The target is the GntR C-terminal domain-containing protein from Streptomyces.

Target sequence: MDDRHNPTSIALQILLAVEGMAKEWESDGKTDDAAMVREKAPQFAADLSRIIAADPDTALPMLQDHLSSMLANIRSTP

Starting binder sequence: SSISPSLRRELEALYEFFRRQAEEQEGEAAENARFMAEIVERALESGSEGKARISASLARVGYDFVRFLIERRR

Predicted starting complex, target first:
């Protein structure tokens, strides 16, 4: 019931979004930009996951709409 | 390609927020705000619609996250 909103799943959704950004930048020849986001995204996702795990009742209601929208945008891009 | 005016305006507002927090806060809030600011800035500079849409989605998550870091700091 709540697996899609657990901290690990949310961290994975963020990393998927970042990989989508990196691929877009690489297709434009912006390899340095792609490398930057791939390098820094794991720490961002880990920090977010820890904060959600510490206070899910507060964090999830604010984040879930934006996270759901972000994942939907990535999945609709072949 | 170019970024729609409304999306550009939203990204610019997010950039200003993240830059301010990167300068005013310390620790994780500042570091994550700085990361988000770089993402948004590069999306705005590129003019790529794909990056701008994905960047906006991520930056809105980042906005909520940085707010929580600030509000939960002691």
């Amino acid at each position: 019931m709540d697996d899609r909103h657990n901290p690990t799943s949310i961290a994975l959704q963020i990393l998927l979004a970042v990989e989508g950004m990196a691929k877009e930048w690489e297709s434009d020849g912006k390899t340095d930009d792609a490398a930057m986001v791939r390098e820094k995204a794991p720490q961002f996702a880990a920090d977010l996951s820890r904060i959600i795990a510490a206070d899910p009742d507060t964090a999830l209601p604010m984040l879930q709409d934006h996270l759901s929208s972000m994942l939907a945008n990535i999945r609709s891009t072949p | 390609s170019s970024i729609s005016p409304s999306l550009r305006r939203e990204l610019e507002a997010l950039y200003e927020f993240f830059r301010r927090q990167a300068e005013e806060q310390e620790g994780e809030a500042a570091e994550n705000a700085r990361f988000m600011a770089e993402i948004v800035e590069r999306a705005l500079e590129s003019g790529s619609e794909g990056k701008a849409r994905i960047s906006a989605s991520l930056a809105r998550v980042g906005y909520d996250f940085v707010r929580f870091l600030i509000e939960r700091r002691r």

All structures and outcomes here are computed, so each verdict rests on a predicted interface and not on a measured affinity.

## Design 1: N32W

With the starting binder as the reference, N32W in helix 2 scores about the same and is not kept. Binder Asn32 rests against target Phe44 and hydrogen-bonds to Asp47. Tryptophan keeps both contacts and also reaches target Lys40 and Gln43, while binder Glu31 gains a salt bridge to Lys40. However, binder Phe35 loses touch with target Ala41 and Phe44, and binder Arg72 loses its salt bridge to Asp55. The gains and losses may cancel.

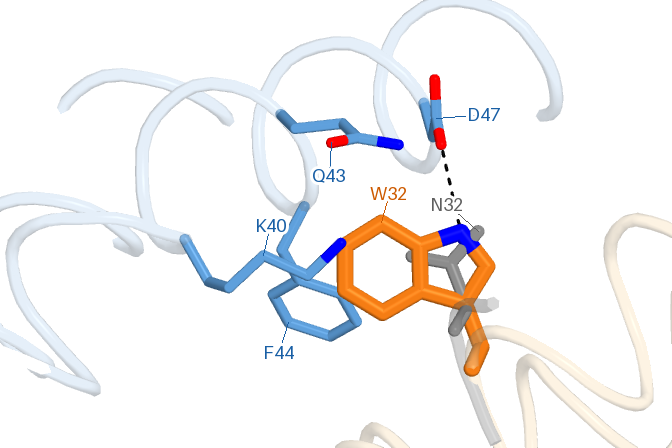
N32W is shown with the old side chain in gray, the new one in orange, and target Lys40, Gln43, Phe44 and Asp47 in blue. Here and below, any dashes link polar atoms that lie close in one sampled model; the description keeps to bonds found in a majority of the models.

## Design 2: F35Y and I39E

Combining F35Y and I39E in helix 2 is predicted to be very harmful, and the reference stands. Binder Phe35 lies against target Met36, Val37, Lys40, Ala41 and Phe44, and binder Ile39 against target Met21. The variant cannot be placed reliably on the target. Both changes bring polar groups to a largely nonpolar surface, where shedding water would be costly, but their effects cannot be separated.

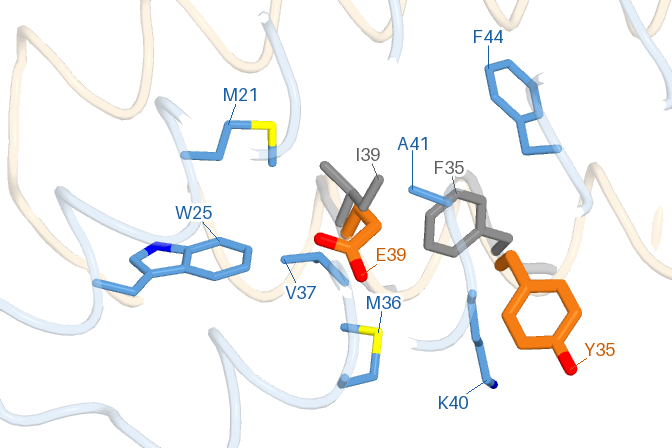
F35Y and I39E are overlaid on the reference pose near target Met21, Met36, Val37, Lys40 and Phe44.

## Design 3: D64E

D64E, in helix 3, is predicted to be harmless but brings no gain, so Asp64 stays. This binder aspartate fits against target Met62, Leu63 and His66 and hydrogen-bonds to the histidine. Glutamate, one methylene longer, only grazes them. The contacts of binder Val61 with target Met70 and binder Arg72 with target Asp55 also lapse, suggesting that none of these interactions is decisive.

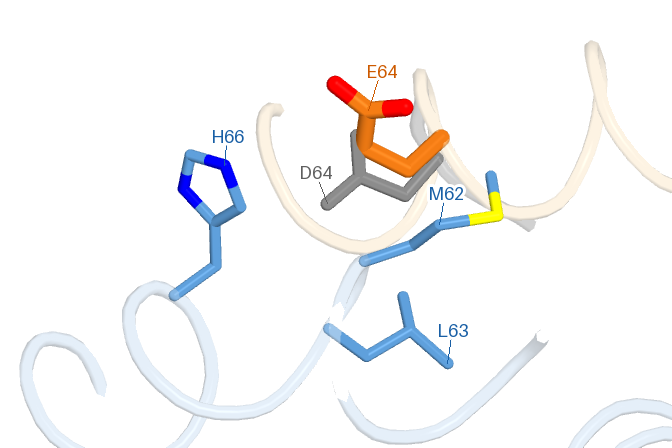
D64E is shown beside target Met62, Leu63 and His66.

## Design 4: L58I

The design carrying L58I, in helix 3, scores far above the reference and replaces it. Binder Leu58 contacts target Met21 and Met70, whereas isoleucine settles against Ala17, Val18 and Met21. Nearby, binder Ser57 trades its hydrogen bond to target Asn73 for a packing contact, and binder Lys51 parts from target Trp25.

Leucine and isoleucine are equal in size and similarly hydrophobic, so shape is the likely explanation. Isoleucine branches closer to the backbone, which appears to suit this nonpolar stretch of target helix.

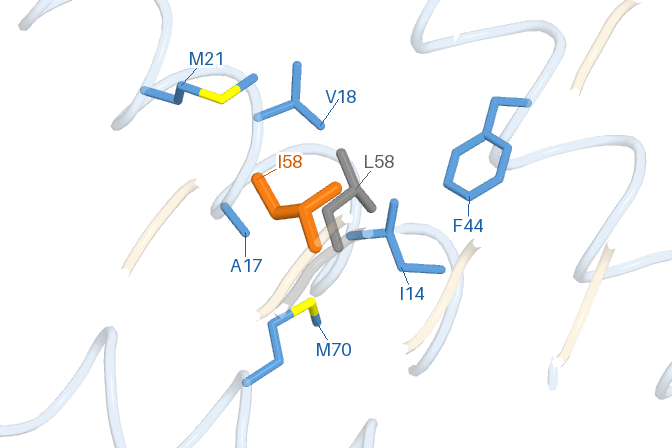
L58I is shown among target Ile14, Ala17, Val18, Met21, Phe44 and Met70.

## Design 5: F35Q and I58L

Together, F35Q and I58L are expected to hurt greatly, and neither is kept. No dependable model of the complex emerges. Leucine gives up the isoleucine's fit against target Ala17, Val18 and Met21, while glutamine puts a polar amide where an aromatic ring meets target Val37 and Phe44. This sequence differs from the starting binder only at position 35, so the glutamine probably accounts for the loss of a defined pose.

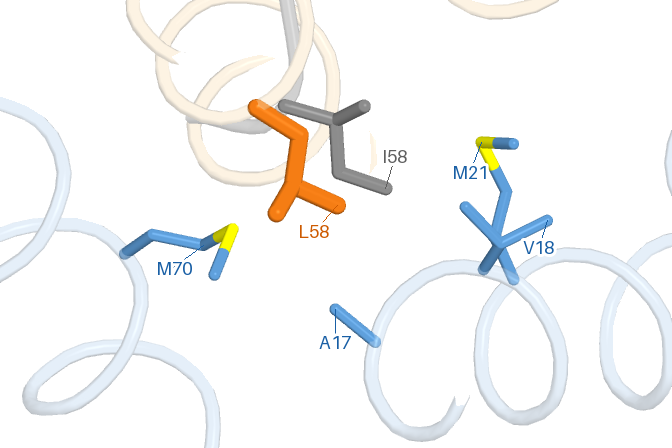
I58L is overlaid on the reference pose with target Ala17, Val18, Met21 and Met70.

## Design 6: G50R

G50R, in helix 3, is predicted to be helpful, and it joins Ile58 in the new reference. Binder Gly50 has no lasting contact with the target. Arginine reaches across to form a salt bridge with target Glu24 and to touch Thr77 in a loop. The benefit plausibly comes from pairing with an available negative charge while leaving the other contacts intact.

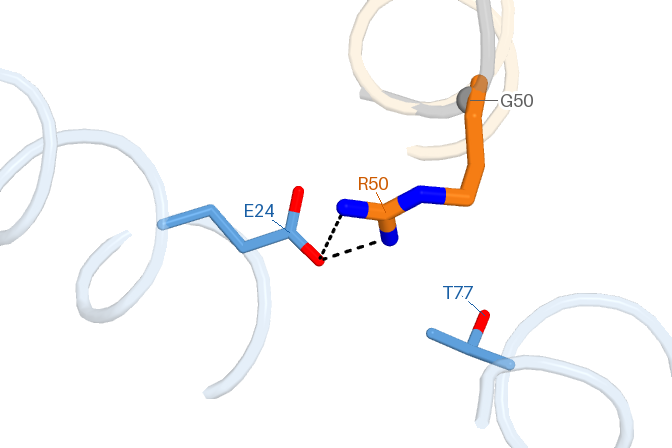
G50R is shown with target Glu24 and Thr77.

## Design 7: R34E

Reversing a charge in helix 2 with R34E leaves the score essentially unchanged, and the reference retains Arg34. Neither side chain engages the target consistently, which probably explains why the sign of the charge matters so little here.

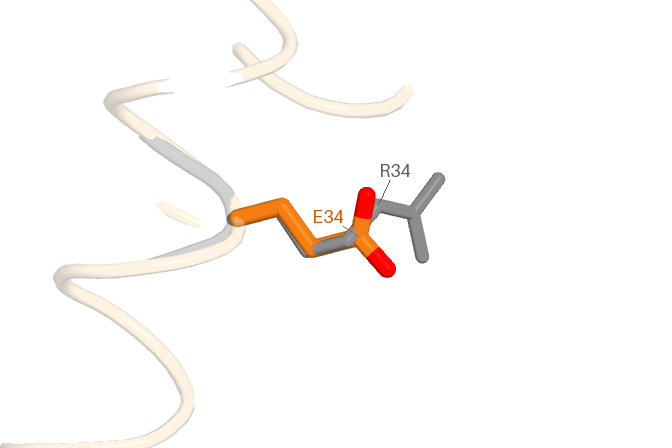
R34E is shown with no target residue close enough to be drawn.

## Design 8: I58Y and V61T

The pair I58Y and V61T scores far below the reference and is dropped. In the current reference, binder Ile58 touches target Met70 as well as Ala17, Val18 and Met21. One turn along helix 3, binder Val61 meets target His66, Leu67 and Met70. The variant's placement is too uncertain to assign new contacts. Tyrosine may be too bulky, and threonine swaps a packing methyl for a hydroxyl; either or both could be responsible.

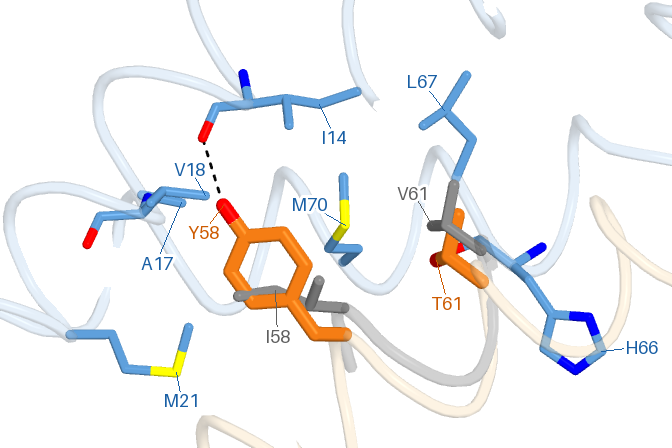
I58Y and V61T are shown with target Ala17, Val18, Met21, His66, Leu67 and Met70.

## Design 9: E28D and E45W

Making E28D and E45W together in helix 2 is expected neither to help nor to hurt, so the reference is unchanged. Binder Glu28 forms a salt bridge with the target's Arg50 but also sits near the like charge of target Asp47. The shorter aspartate loses the bridge and remains near Asp47. At binder position 45, glutamate and tryptophan alike only brush target Lys30. Both positions seem peripheral, although opposing effects cannot be excluded.

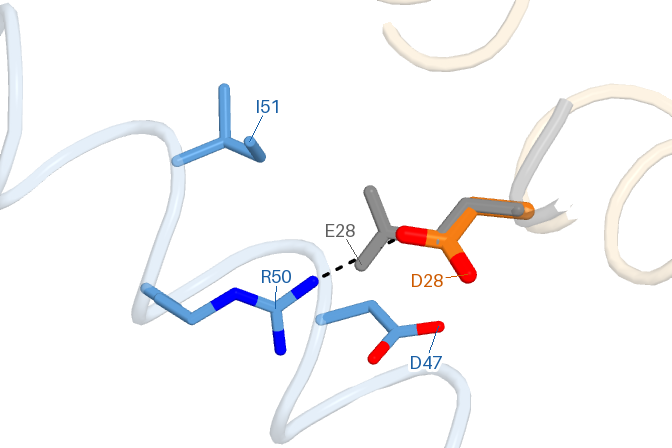
E28D is shown near target Asp47, Arg50 and Ile51.

## Design 10: F68W

F68W, in helix 3, is predicted to be very harmful, and Phe68 is retained. The binder's phenyl ring nestles among target Ile51, Thr58, Ala59 and Met62. Tryptophan keeps only Ile51 and Met62, and elsewhere binder Asn32 loses its contact with target Phe44. The larger indole apparently cannot seat itself in the same way, so a bigger side chain ends up reaching less of this site.

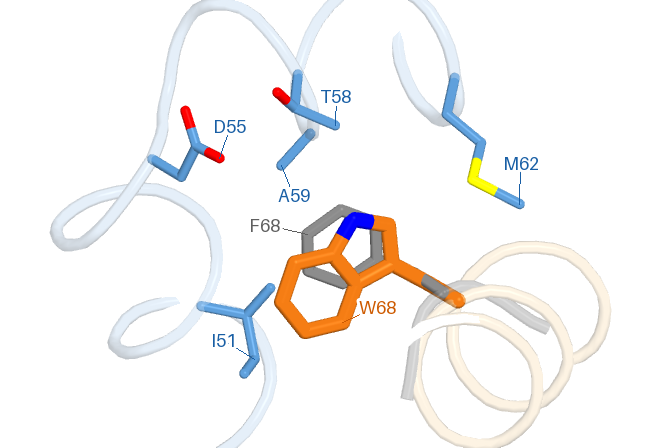
F68W is shown with target Ile51, Asp55, Thr58, Ala59 and Met62.

## Design 11: I58L

On its own, I58L scores below the reference, which keeps Ile58. Isoleucine sits closely against target Ala17, Val18, Met21 and Met70, while leucine makes only glancing contact with Ile14, Val18, Met21, Phe44 and Met70. Binder Lys51 also stops leaning on target Glu24. The preference seen in design 4 thus holds with binder Arg50 present, again pointing to side-chain shape.

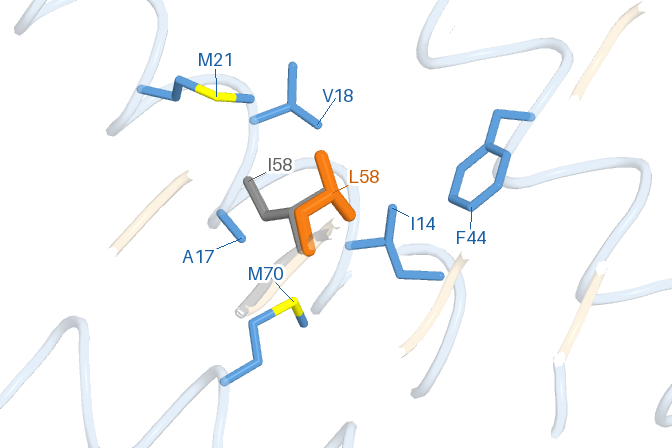
I58L is shown among target Ile14, Ala17, Val18, Met21, Phe44 and Met70.

## Design 12: F35D

The single change F35D is expected to hurt severely and is set aside. The prediction finds no convincing arrangement of the two proteins. Aspartate removes the ring that spans target Met36, Val37, Lys40, Ala41 and Phe44. It could in principle pair with Lys40, but that would probably not repay the lost packing and the cost of burying a charge.

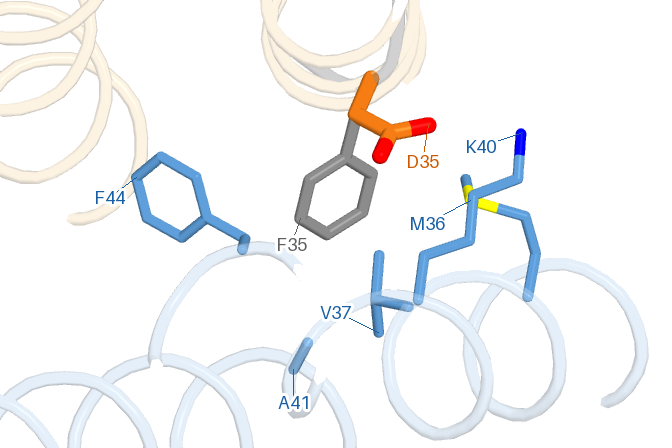
F35D is overlaid on the reference pose beside target Met36, Val37, Lys40, Ala41 and Phe44.

## Design 13: F35A

With F35A, the design scores far below the reference, and Phe35 stays. Again the complex cannot be modelled with confidence. Alanine is nonpolar and favors helices, so unwanted polarity cannot explain every loss at this position. The target surface from Met36 to Phe44 appears to need the broad hydrophobic cover of the ring, which a methyl group cannot supply.

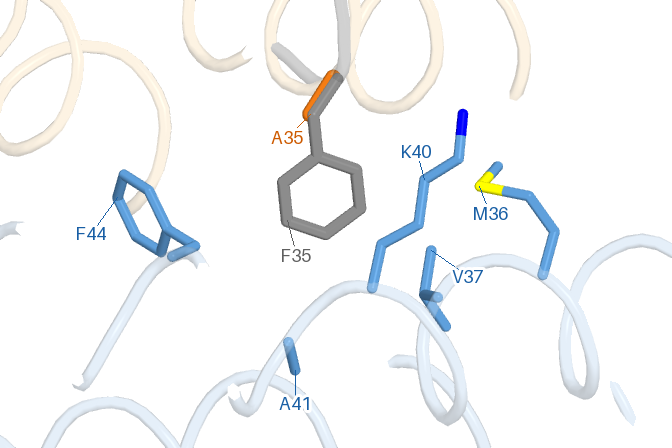
F35A is overlaid on the reference pose beside target Met36, Val37, Lys40, Ala41 and Phe44.

## Design 14: G62S

G62S, in helix 3, is predicted to be highly harmful and is not carried forward. Binder Gly62 makes only faint contact with target Phe44, and the serine variant has no reliable pose, so contacts alone do not explain the result. Glycine may leave room for a close approach of helices that even serine would obstruct.

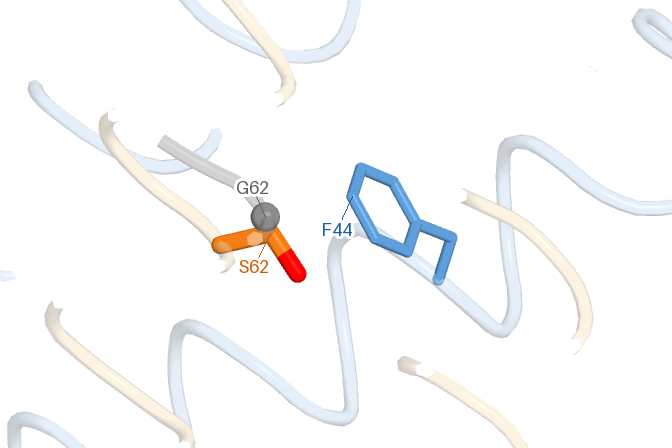
G62S is shown next to target Phe44.

## Design 15: D64H

D64H scores about level with the reference and is not adopted. Like aspartate, the binder histidine touches target His66 and hydrogen-bonds to it, but it gives up Met62 and Leu63. Binder Asn32, Arg60 and Arg67 also lose their packing against target Phe44, His66 and Met62, respectively. Together with D64E, this suggests that position 64 tolerates polar side chains of differing shape and charge.

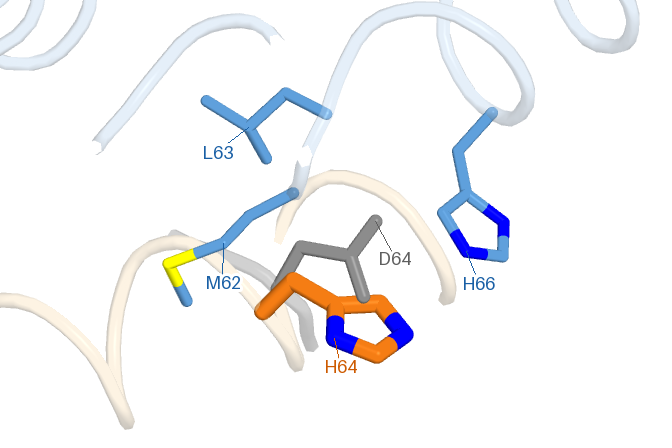
D64H is shown beside target Met62, Leu63 and His66.

## Design 16: N32S and R60H

The combination of N32S in helix 2 and R60H in helix 3 is expected to help, and both changes enter the reference. Binder Ser32 still rests on target Phe44 but lacks the asparagine's hydrogen bond to Asp47. Binder His60 stays against target His66, without the backbone hydrogen bond seen with Arg60. Binder Glu31 now lies near the like charge of target Asp47. These contacts do not account for the improvement, and neither change can be credited alone.

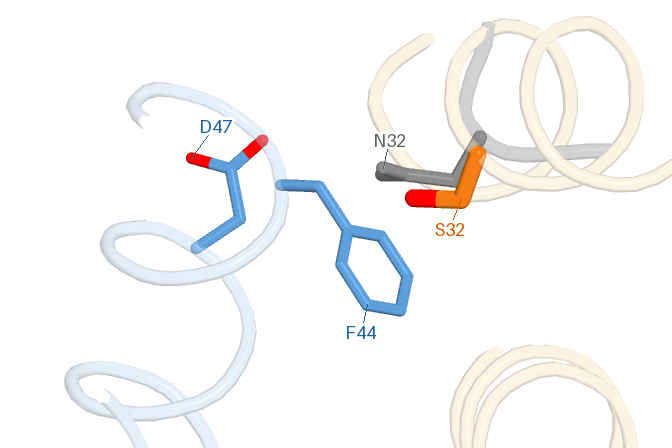
N32S is shown with target Phe44 and Asp47.

## Design 17: S32F

S32F puts the score far below that of the reference, so Ser32 remains. The binder serine sits against target Phe44, whereas the phenylalanine variant yields no trustworthy complex. Crowding is possible, but bulk alone is an inadequate explanation, because the larger tryptophan is tolerated in design 1. The references differ at binder positions 50, 58 and 60 too, so what fits here may depend on the rest of the interface.

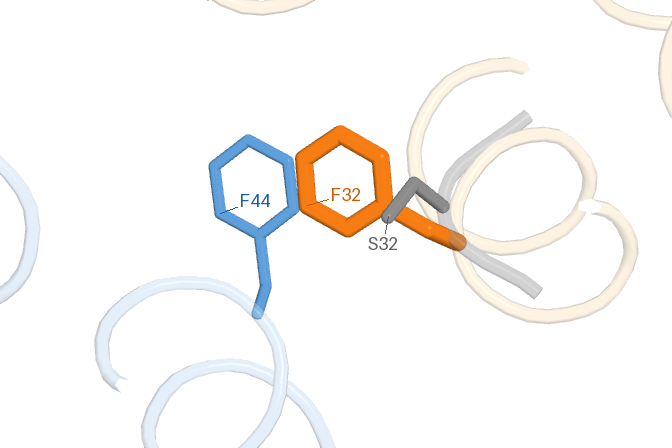
S32F is overlaid on the reference pose next to target Phe44.

## The resulting binder

The best design overall is design 16, which carries N32S, G50R, L58I and R60H. It scores far above the starting binder, and its interface is predicted with confidence.

Final binder sequence: SSISPSLRRELEALYEFFRRQAEEQEGEAAESARFMAEIVERALESGSERKARISASIAHVGYDFVRFLIERRR

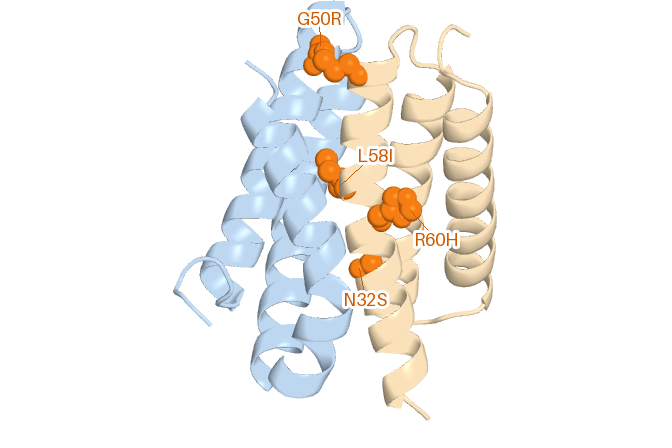
The whole final complex is shown with the target in pale blue, the binder in pale orange, and the side chains that differ from the start as orange spheres.

The predictions favor a closely fitted hydrophobic face on binder helices 2 and 3. They call for phenylalanine at position 35 to cover the target patch around Val37, Ala41 and Phe44, isoleucine at 58 against target Ala17, Val18, Met21 and Met70, and phenylalanine at 68 among target Ile51, Thr58, Ala59 and Met62. Glycine is preferred to serine at 62. Binder Met36, Ile39, Val61, Phe65 and Leu69 complete the modelled face, although none is varied alone.

Around this core, the predictions favor arginine at binder position 50, opposite target Glu24, and Ser32 with His60 as a pair. Binder Glu38, Arg42 and Lys51 form modelled salt bridges of untested value with target Lys40, Asp33 and Asp28, respectively. The changes tried at binder positions 28, 34, 45 and 64 make little difference.

The changes to avoid in the binder, on these predictions, are small or polar residues at 35, leucine at 58, serine at 62, tryptophan at 68 and, in the final background, phenylalanine at 32. The pairs F35Y with I39E and I58Y with V61T are also strongly disfavored. At its nonpolar surface, this target appears to reward matching shape more than added bulk.